The surface that the binder covered on its target, a Sel1 repeat family protein from Corallococcus, was made mostly of helices, with a loop at one edge. It combined a small hydrophobic patch with many charged side chains, arginines above all. The binder, an 88-residue minibinder, met it with its second and third helices. All structures and binding effects described here were computed, and none was measured.

Target sequence: MDVPAALRLGHQALSAQNALGATQQFELVLGQDRKNASALMGMGVVNFLRNQQVEALRFLELARAVGNQQARAEASFWMACVRRADRQSKPAQEALRRAVREGWSPPEGNALVDRELQRLSGEGPMFEQLLKEARGRKRAQGRDPQGAGSVSP

Starting binder sequence: DEEEEEEEEEEEEEEEEEGEDEESEKLFRALEKFFRLYDSANLSKRERRKLRNFMAELLFLVEDGELKIEQMERKFEELLRRLRRSSQ

Computed backbone of the complex, before any changes:
């Protein structure tokens, strides 16, 4: 199967908040590559959208185990969202702190993420502070890949 | 129950893997094992939440370098065994 195509379709379905369609695509990927970090992350988000907190955390932990630093940071952000939805404010704060420490910053123009950012901000001033740090990351976790001195040409 | 005499007899069947890949693989397998045992256990919602929260704590320690993956596995299995006995 064409894994990159299935990942793209899965992410398109996530953008439309189509959990069933996303599930179908990410499961196709995992059937061929059970350690695919992007598909594991996607399944985590899908299960979050379906209000399946246990399954969401399961896939997000698996994504953290195989993912690079950027994937781990993103998974930690979603774990914060899942924990908040499950009324576990302190674990949610810890997960968000970890995401920020690992370099997470909010993507531009993502309505689902924007919704969850508002929900996290409503949890209290520590969440707001962490989210502000994530947006202004110029020195929180070091440089982004572009600012890391990779300007050899 | 009293098989404690030979445990340092590990094996290196497959050394020479990249160090990072080996640790990542080991962690992934440990989590797969955790969730397989977690799914098959006949536990209450409360017991399941306790197990998940404990695993999350152990993962934190492993990522900080304060706990080995093998120790995490043993600690998880010990708690699961205790919960199975009490929920019998």
């Amino acid at each position: 199967m064409d894994v990159p195509a299935a990942l793209r379709l899965g992410h398109q379905a996530l953008s439309a908040q189509n959990a069933l369609g996303a599930t179908q695509q990410f499961e196709l990927v995992l059937g061929q590559d059970r350690k695919n970090a992007s598909a594991l992350m996607g399944m985590g988000v899908v299960n979050f959208l379906r209000n399946q907190q246990v399954e969401a955390l399961r896939f997000l932990e698996l994504a953290r185990a195989v993912g690079n630093q950027q994937a781990r940071a993103e998974a930690s952000f979603w774990m914060a969202c899942v924990r908040r939805a499950d009324r576990q404010s302190k674990p949610a704060q810890e997960a968000l702190r970890r995401a920020v420490r690992e370099g997470w910053s909010p993507p531009e123009g993502n309505a689902l993420v924007d919704r969850e950012l508002q929900r996290l901000s409503g949890e209290g001033p520590m969440f707001e502070q962490l989210l502000k740090e994530a947006r202004g990351r110029k020195r929180a976790q070091g440089r982004d890949p572009q600012g890391a001195g990779s300007v050899s040409p | 129950d009293e098989e404690e005499e030979e445990e340092e007899e590990e094996e290196e069947e497959e050394e020479e893997e990249e160090g990072e890949d080996e640790e990542s693989e080991k962690l992934f397998r440990a989590l797969e094992k955790f969730f397989r045992l977690y799914d098959s256990a006949n536990l209450s919602k409360r017991e399941r939440r306790k197990l998940r929260n404990f695993m999350a704590e152990l993962l934190f320690l492993v990522e900080d370098g304060e706990l080995k993956i093998e120790q995490m596995e043993r600690k998880f299995e010990e708690l699961l065994r205790r919960l199975r006995r009490s929920s019998q």

In the starting model, binder helix 2 laid Leu27, Phe28 and Leu31 across the patch formed by target Leu62, Ala65 and Val66. Helix 3 ran past target Glu61, Arg64 and Arg98.

The first mutant, Leu31Ala, had lower predicted affinity than the starting design. Leu31 had rested against target Glu61 and Leu62, and with alanine there the binder could not be placed with confidence. A lone methyl group was probably too short to fill the same space.

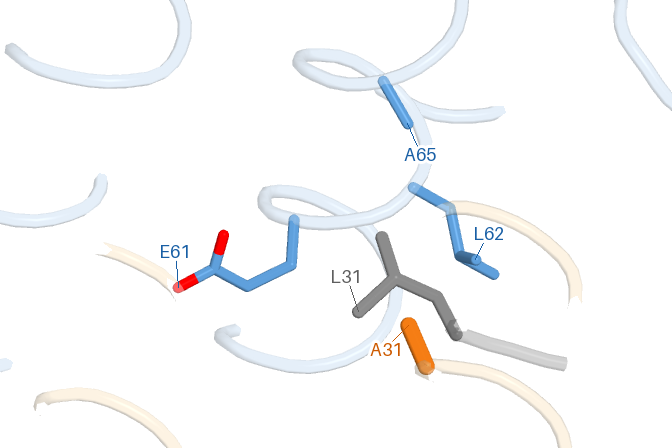
Leu31Ala beside target Glu61, Leu62 and Ala65, with the old side chain in gray, the new one in orange and target residues in blue. In every panel, a dashed line is a polar contact in that particular model; the discussion ignores those that don't recur across predictions.

Leu31Phe was also predicted to weaken binding relative to the start. No reliable bound arrangement emerged to show whether the ring could take over the packing on target Glu61 and Leu62. Together with the alanine result, this suggested that the site selected for size and shape as well as hydrophobicity.

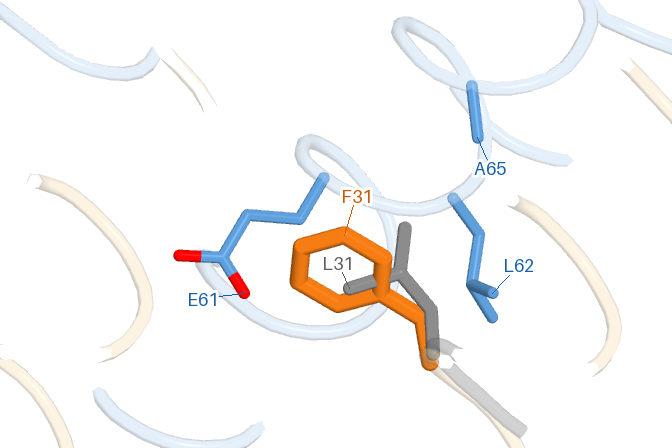
Leu31Phe with target Glu61, Leu62 and Ala65.

Glu32Arg, in helix 2, left predicted affinity about the same. The glutamate had formed a salt bridge with target Arg34, whereas the arginine put a second positive charge beside that loop residue. The contacts did not explain why this was tolerated, and the starting design remained the best design so far.

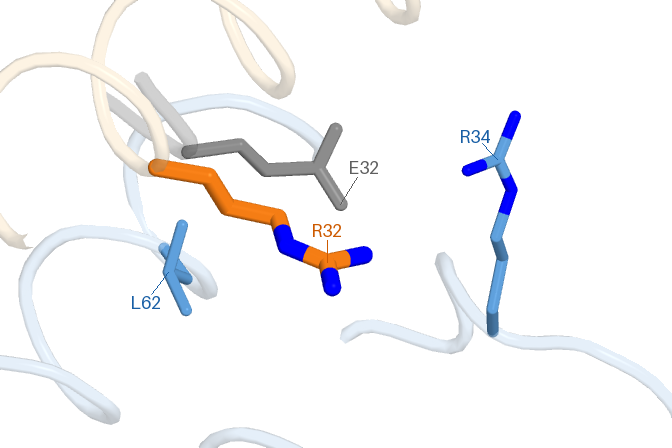
Glu32Arg near target Arg34 and Leu62.

With Ala56Leu, in helix 3, predicted affinity was lower. Alanine had only grazed target Glu61 and Arg83, and the mutant's position on the target was uncertain. A bulky nonpolar side chain may have been hard to accommodate beside these charged residues.

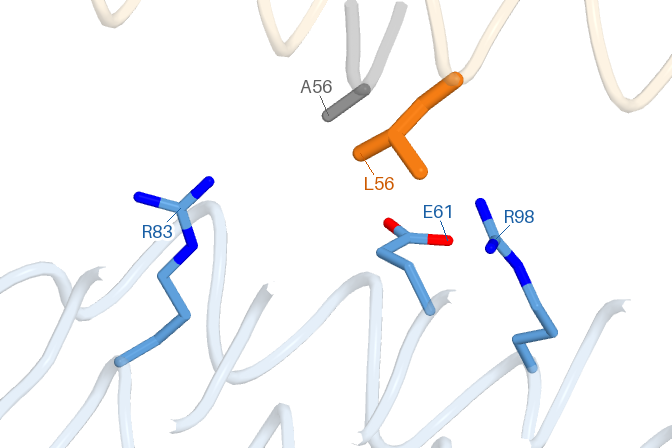
Ala56Leu among target Glu61, Arg83 and Arg98.

Phe35Tyr, in helix 2, was predicted to strengthen binding. The ring still lay against target Arg58, and its new hydroxyl formed a hydrogen bond to target Glu61. Binder Arg52 also gained packing on target Leu57. The benefit plausibly came from adding a polar partner for the carboxylate without giving up aromatic contact. This mutant became the best design so far, and Tyr35 was carried forward.

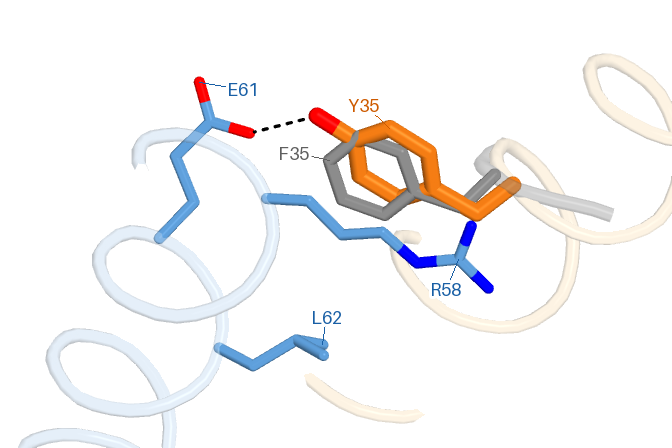
Phe35Tyr alongside target Arg58, Glu61 and Leu62.

Against the Tyr35 design, Phe28Leu had much lower predicted affinity. The phenylalanine had spanned target Arg34 and Lys35 in the loop and Leu62 and Val66 in the hydrophobic patch, but leucine reached only the latter pair. A new salt bridge from binder Glu25 to target Arg34 did not make up the difference. The broad ring was apparently needed to cover loop and helix at once.

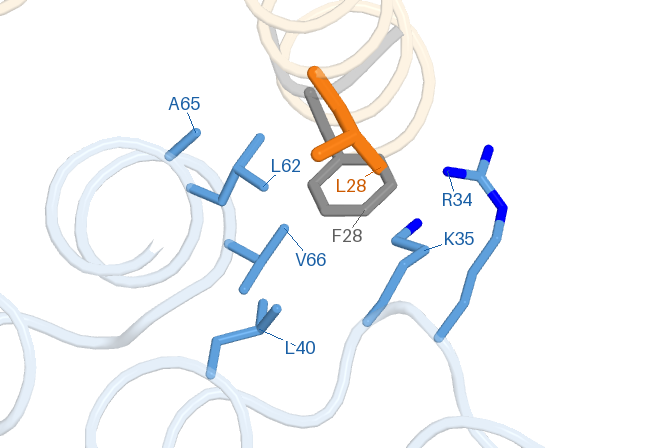
Phe28Leu amid target Arg34, Lys35, Leu62 and Val66.

Glu32Arg, now made alongside Tyr35, was predicted to weaken binding. Once more the salt bridge to target Arg34 gave way to neighbouring positive charges. Binder Asp64 gained a salt bridge to target Arg101, while binder Arg52 lost its contact with target Leu57. Repulsion may have contributed, although the earlier neutral result implied that its cost depended on the rest of the interface.

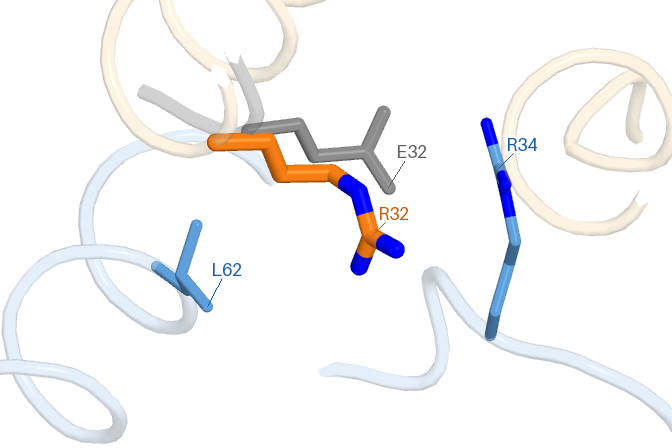
Glu32Arg shown with target Arg34 and Leu62.

Predicted affinity was far lower for Glu63Arg, in helix 3. Glu63 had paired with both Arg64 and Arg98 of the target. The arginine lost those salt bridges and sat close to target Arg64 and Arg72, and binder Arg52 again left target Leu57. Reversing the charge in so basic a region probably turned attraction into repulsion.

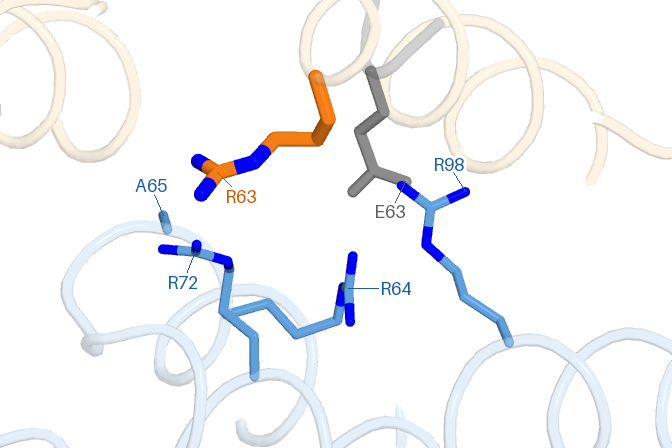
Glu63Arg among target Arg64, Arg72 and Arg98.

Glu63Met was likewise predicted to weaken binding sharply. Methionine had no charge with which to pair with target Arg64 and Arg98, and the complex could not be modelled confidently. Since a neutral residue fared so poorly, losing the carboxylate appeared costly even without added repulsion.

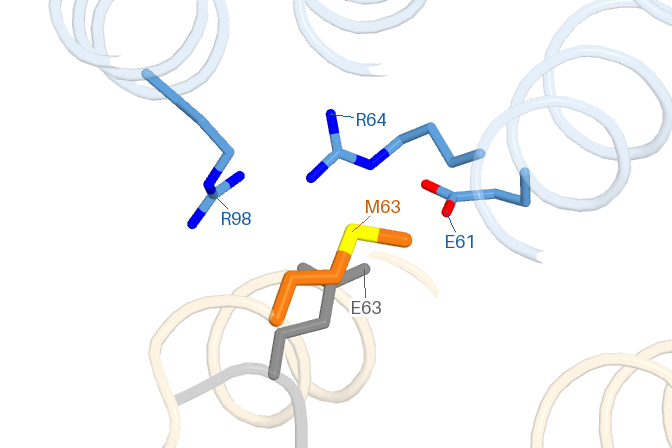
Glu63Met with target Glu61, Arg64 and Arg98.

Back in helix 2, Leu31Gln gave much lower predicted affinity. Glutamine stayed in contact with target Leu62 but no longer packed against Glu61. Its amide was presumably expensive to withdraw from water without a hydrogen bond in return. Smaller, larger and more polar replacements had thus all fallen short of leucine.

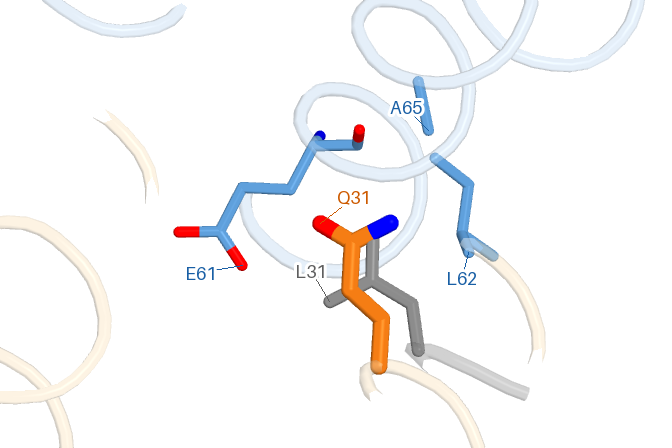
Leu31Gln next to target Glu61, Leu62 and Ala65.

The Glu32Phe mutant had lower predicted affinity than the best design so far. It exchanged the salt bridge with target Arg34 for packing against target Leu62. Elsewhere, binder Phe60 gained contact with target Glu94, and binder Arg52 parted from target Leu57. Extra hydrophobic contact seemed a poor substitute for the interactions given up.

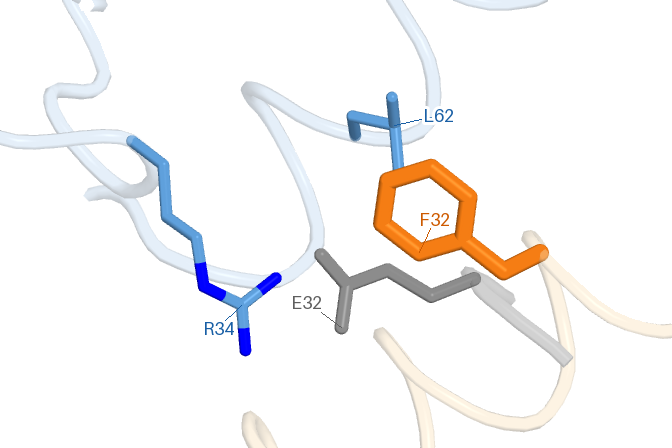
Glu32Phe beside target Arg34 and Leu62.

Glu63Thr was predicted to weaken binding, though less severely than arginine or methionine at this position. In place of the salt bridges, threonine hydrogen-bonded to target Arg64 and lay against target Arg72, which may have softened the loss. Other contacts shifted too: binder Glu25 paired with target Arg34, binder Phe60 met target Arg64, binder Asp64 approached the similarly charged target Glu102, and binder Arg52 lost target Leu57.

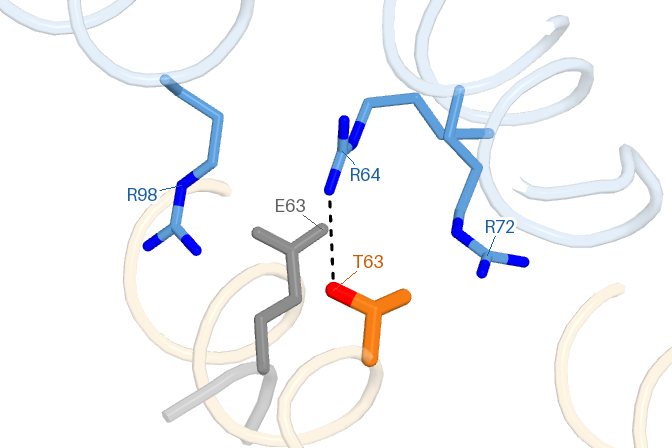
Glu63Thr near target Arg64, Arg72 and Arg98.

With Glu63Lys, predicted affinity was far lower. The carboxylate that had bridged target Arg64 and Arg98 was gone, and the binder found no dependable placement. As with arginine, a positive side chain was probably repelled by its basic surroundings.

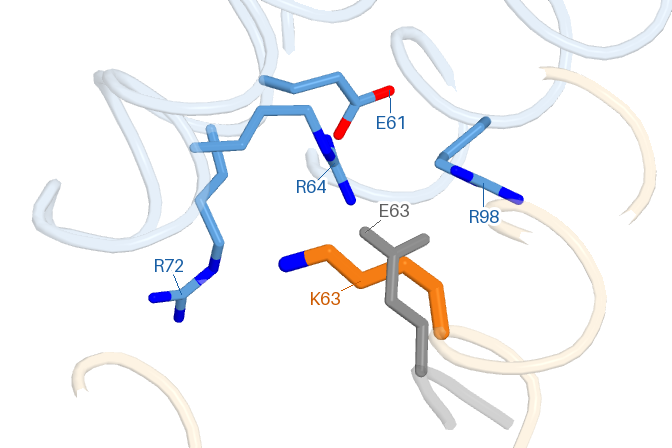
Glu63Lys with target Glu61, Arg64, Arg72 and Arg98.

Phe60Tyr, in helix 3, gave higher predicted affinity. Phenylalanine had leaned on target Arg98, and tyrosine kept that contact while also reaching target Glu94. A ring with a polar tip may have suited these charged neighbours better, although no hydrogen bond was identified. The mutant, carrying both Tyr35 and Tyr60, became the best design so far.

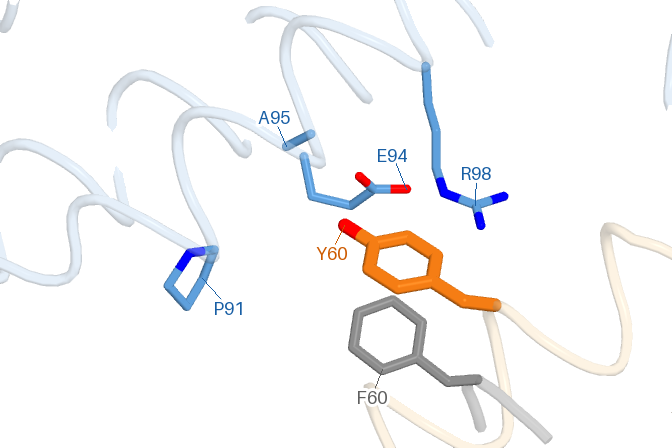
Phe60Tyr alongside target Pro91, Glu94, Ala95 and Arg98.

Repeated on this new background, Glu63Lys was predicted to weaken binding greatly. Lysine could not replace the glutamate's salt bridges to target Arg64 and Arg98, and the binding geometry was again unresolved. Tyr60 evidently did not relieve the need for an acid here.

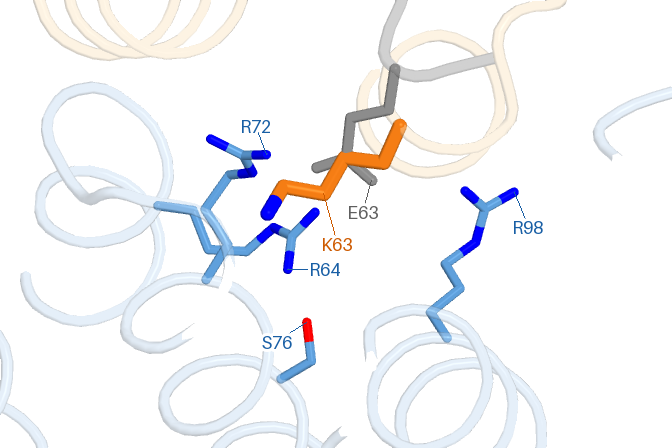
Glu63Lys laid onto the earlier design's pose, with target Arg64, Arg72, Ser76 and Arg98.

Ser24Gly, in helix 2, made no appreciable difference to predicted affinity. Serine had hydrogen-bonded to the backbone of target Ala65, whereas glycine merely brushed target Ala65 and Val66. Binder Glu25 gained packing on target Lys35. Either the hydrogen bond was worth little or the new contact offset its loss. Serine was retained.

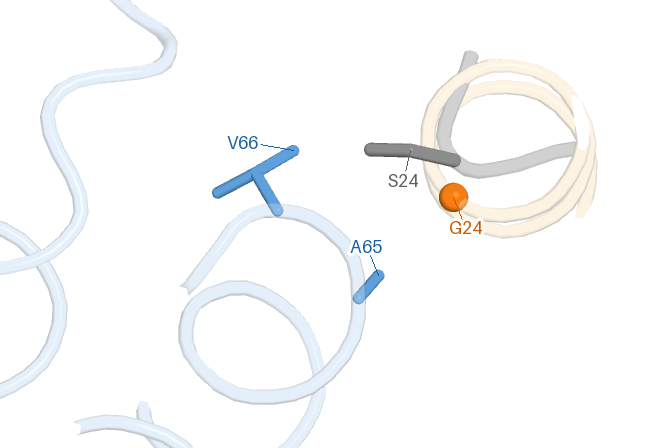
Ser24Gly next to target Ala65 and Val66.

Predicted affinity was essentially unchanged by Ala56Ser. The alanine's glancing contact with target Arg83 became a hydrogen bond, which perhaps only repaid the cost of taking the hydroxyl out of water. Set beside the leucine mutant, this suggested that small size mattered most at this position. The edit was not kept.

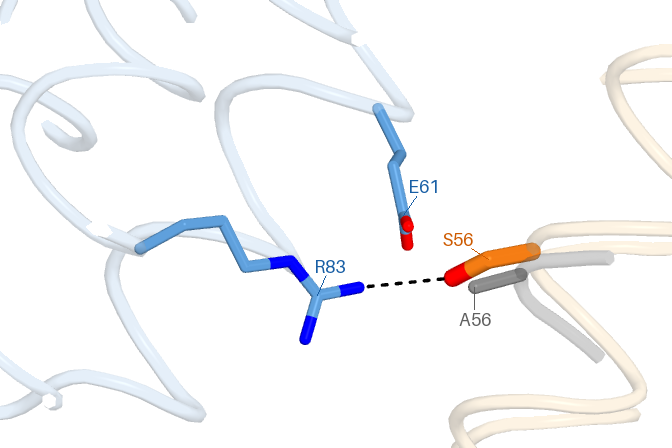
Ala56Ser with target Glu61 and Arg83.

Met55Ile, in helix 3, was predicted neither to strengthen nor to weaken binding noticeably. Methionine had made no consistent contact with the target, and isoleucine only skimmed target Glu61. The position probably lay too far to the side of the interface for the exchange to matter, and methionine stayed.

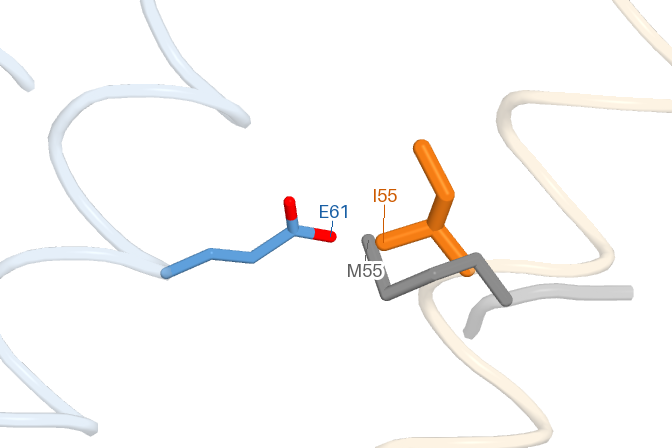
Met55Ile near target Glu61.

The best design overall combined Phe35Tyr and Phe60Tyr. Its predicted affinity was much higher than that of the starting design, and its interface was modelled with confidence.

Final binder sequence: DEEEEEEEEEEEEEEEEEGEDEESEKLFRALEKFYRLYDSANLSKRERRKLRNFMAELLYLVEDGELKIEQMERKFEELLRRLRRSSQ

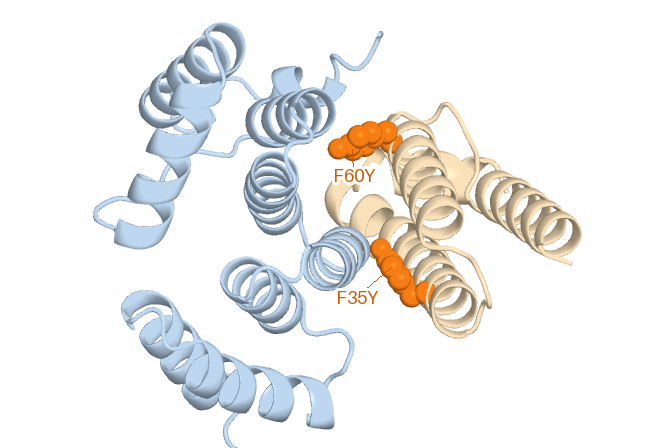
The final complex, with the target in pale blue, the binder in pale orange and the side chains from Phe35Tyr and Phe60Tyr as orange spheres.

Taken together, the predictions favored a binder with a closely fitted hydrophobic centre and an acid facing the target's arginines. Three binder positions stood out: a broad aromatic ring at 28, spanning the target's loop and hydrophobic patch, leucine at 31 against target Glu61 and Leu62, and glutamate at 63 between target Arg64 and Arg98. Tyrosine was preferred to phenylalanine at binder positions 35 and 60, where each ring lay on a target arginine and reached a nearby glutamate. Glutamate was the safest choice at 32 and a small residue at 56, while 24 and 55 tolerated the edits tried. The changes to avoid, by these predictions, were removing or reversing the charge at 63, shrinking the ring at 28 to leucine, altering size or polarity at 31, and adding bulk at 56.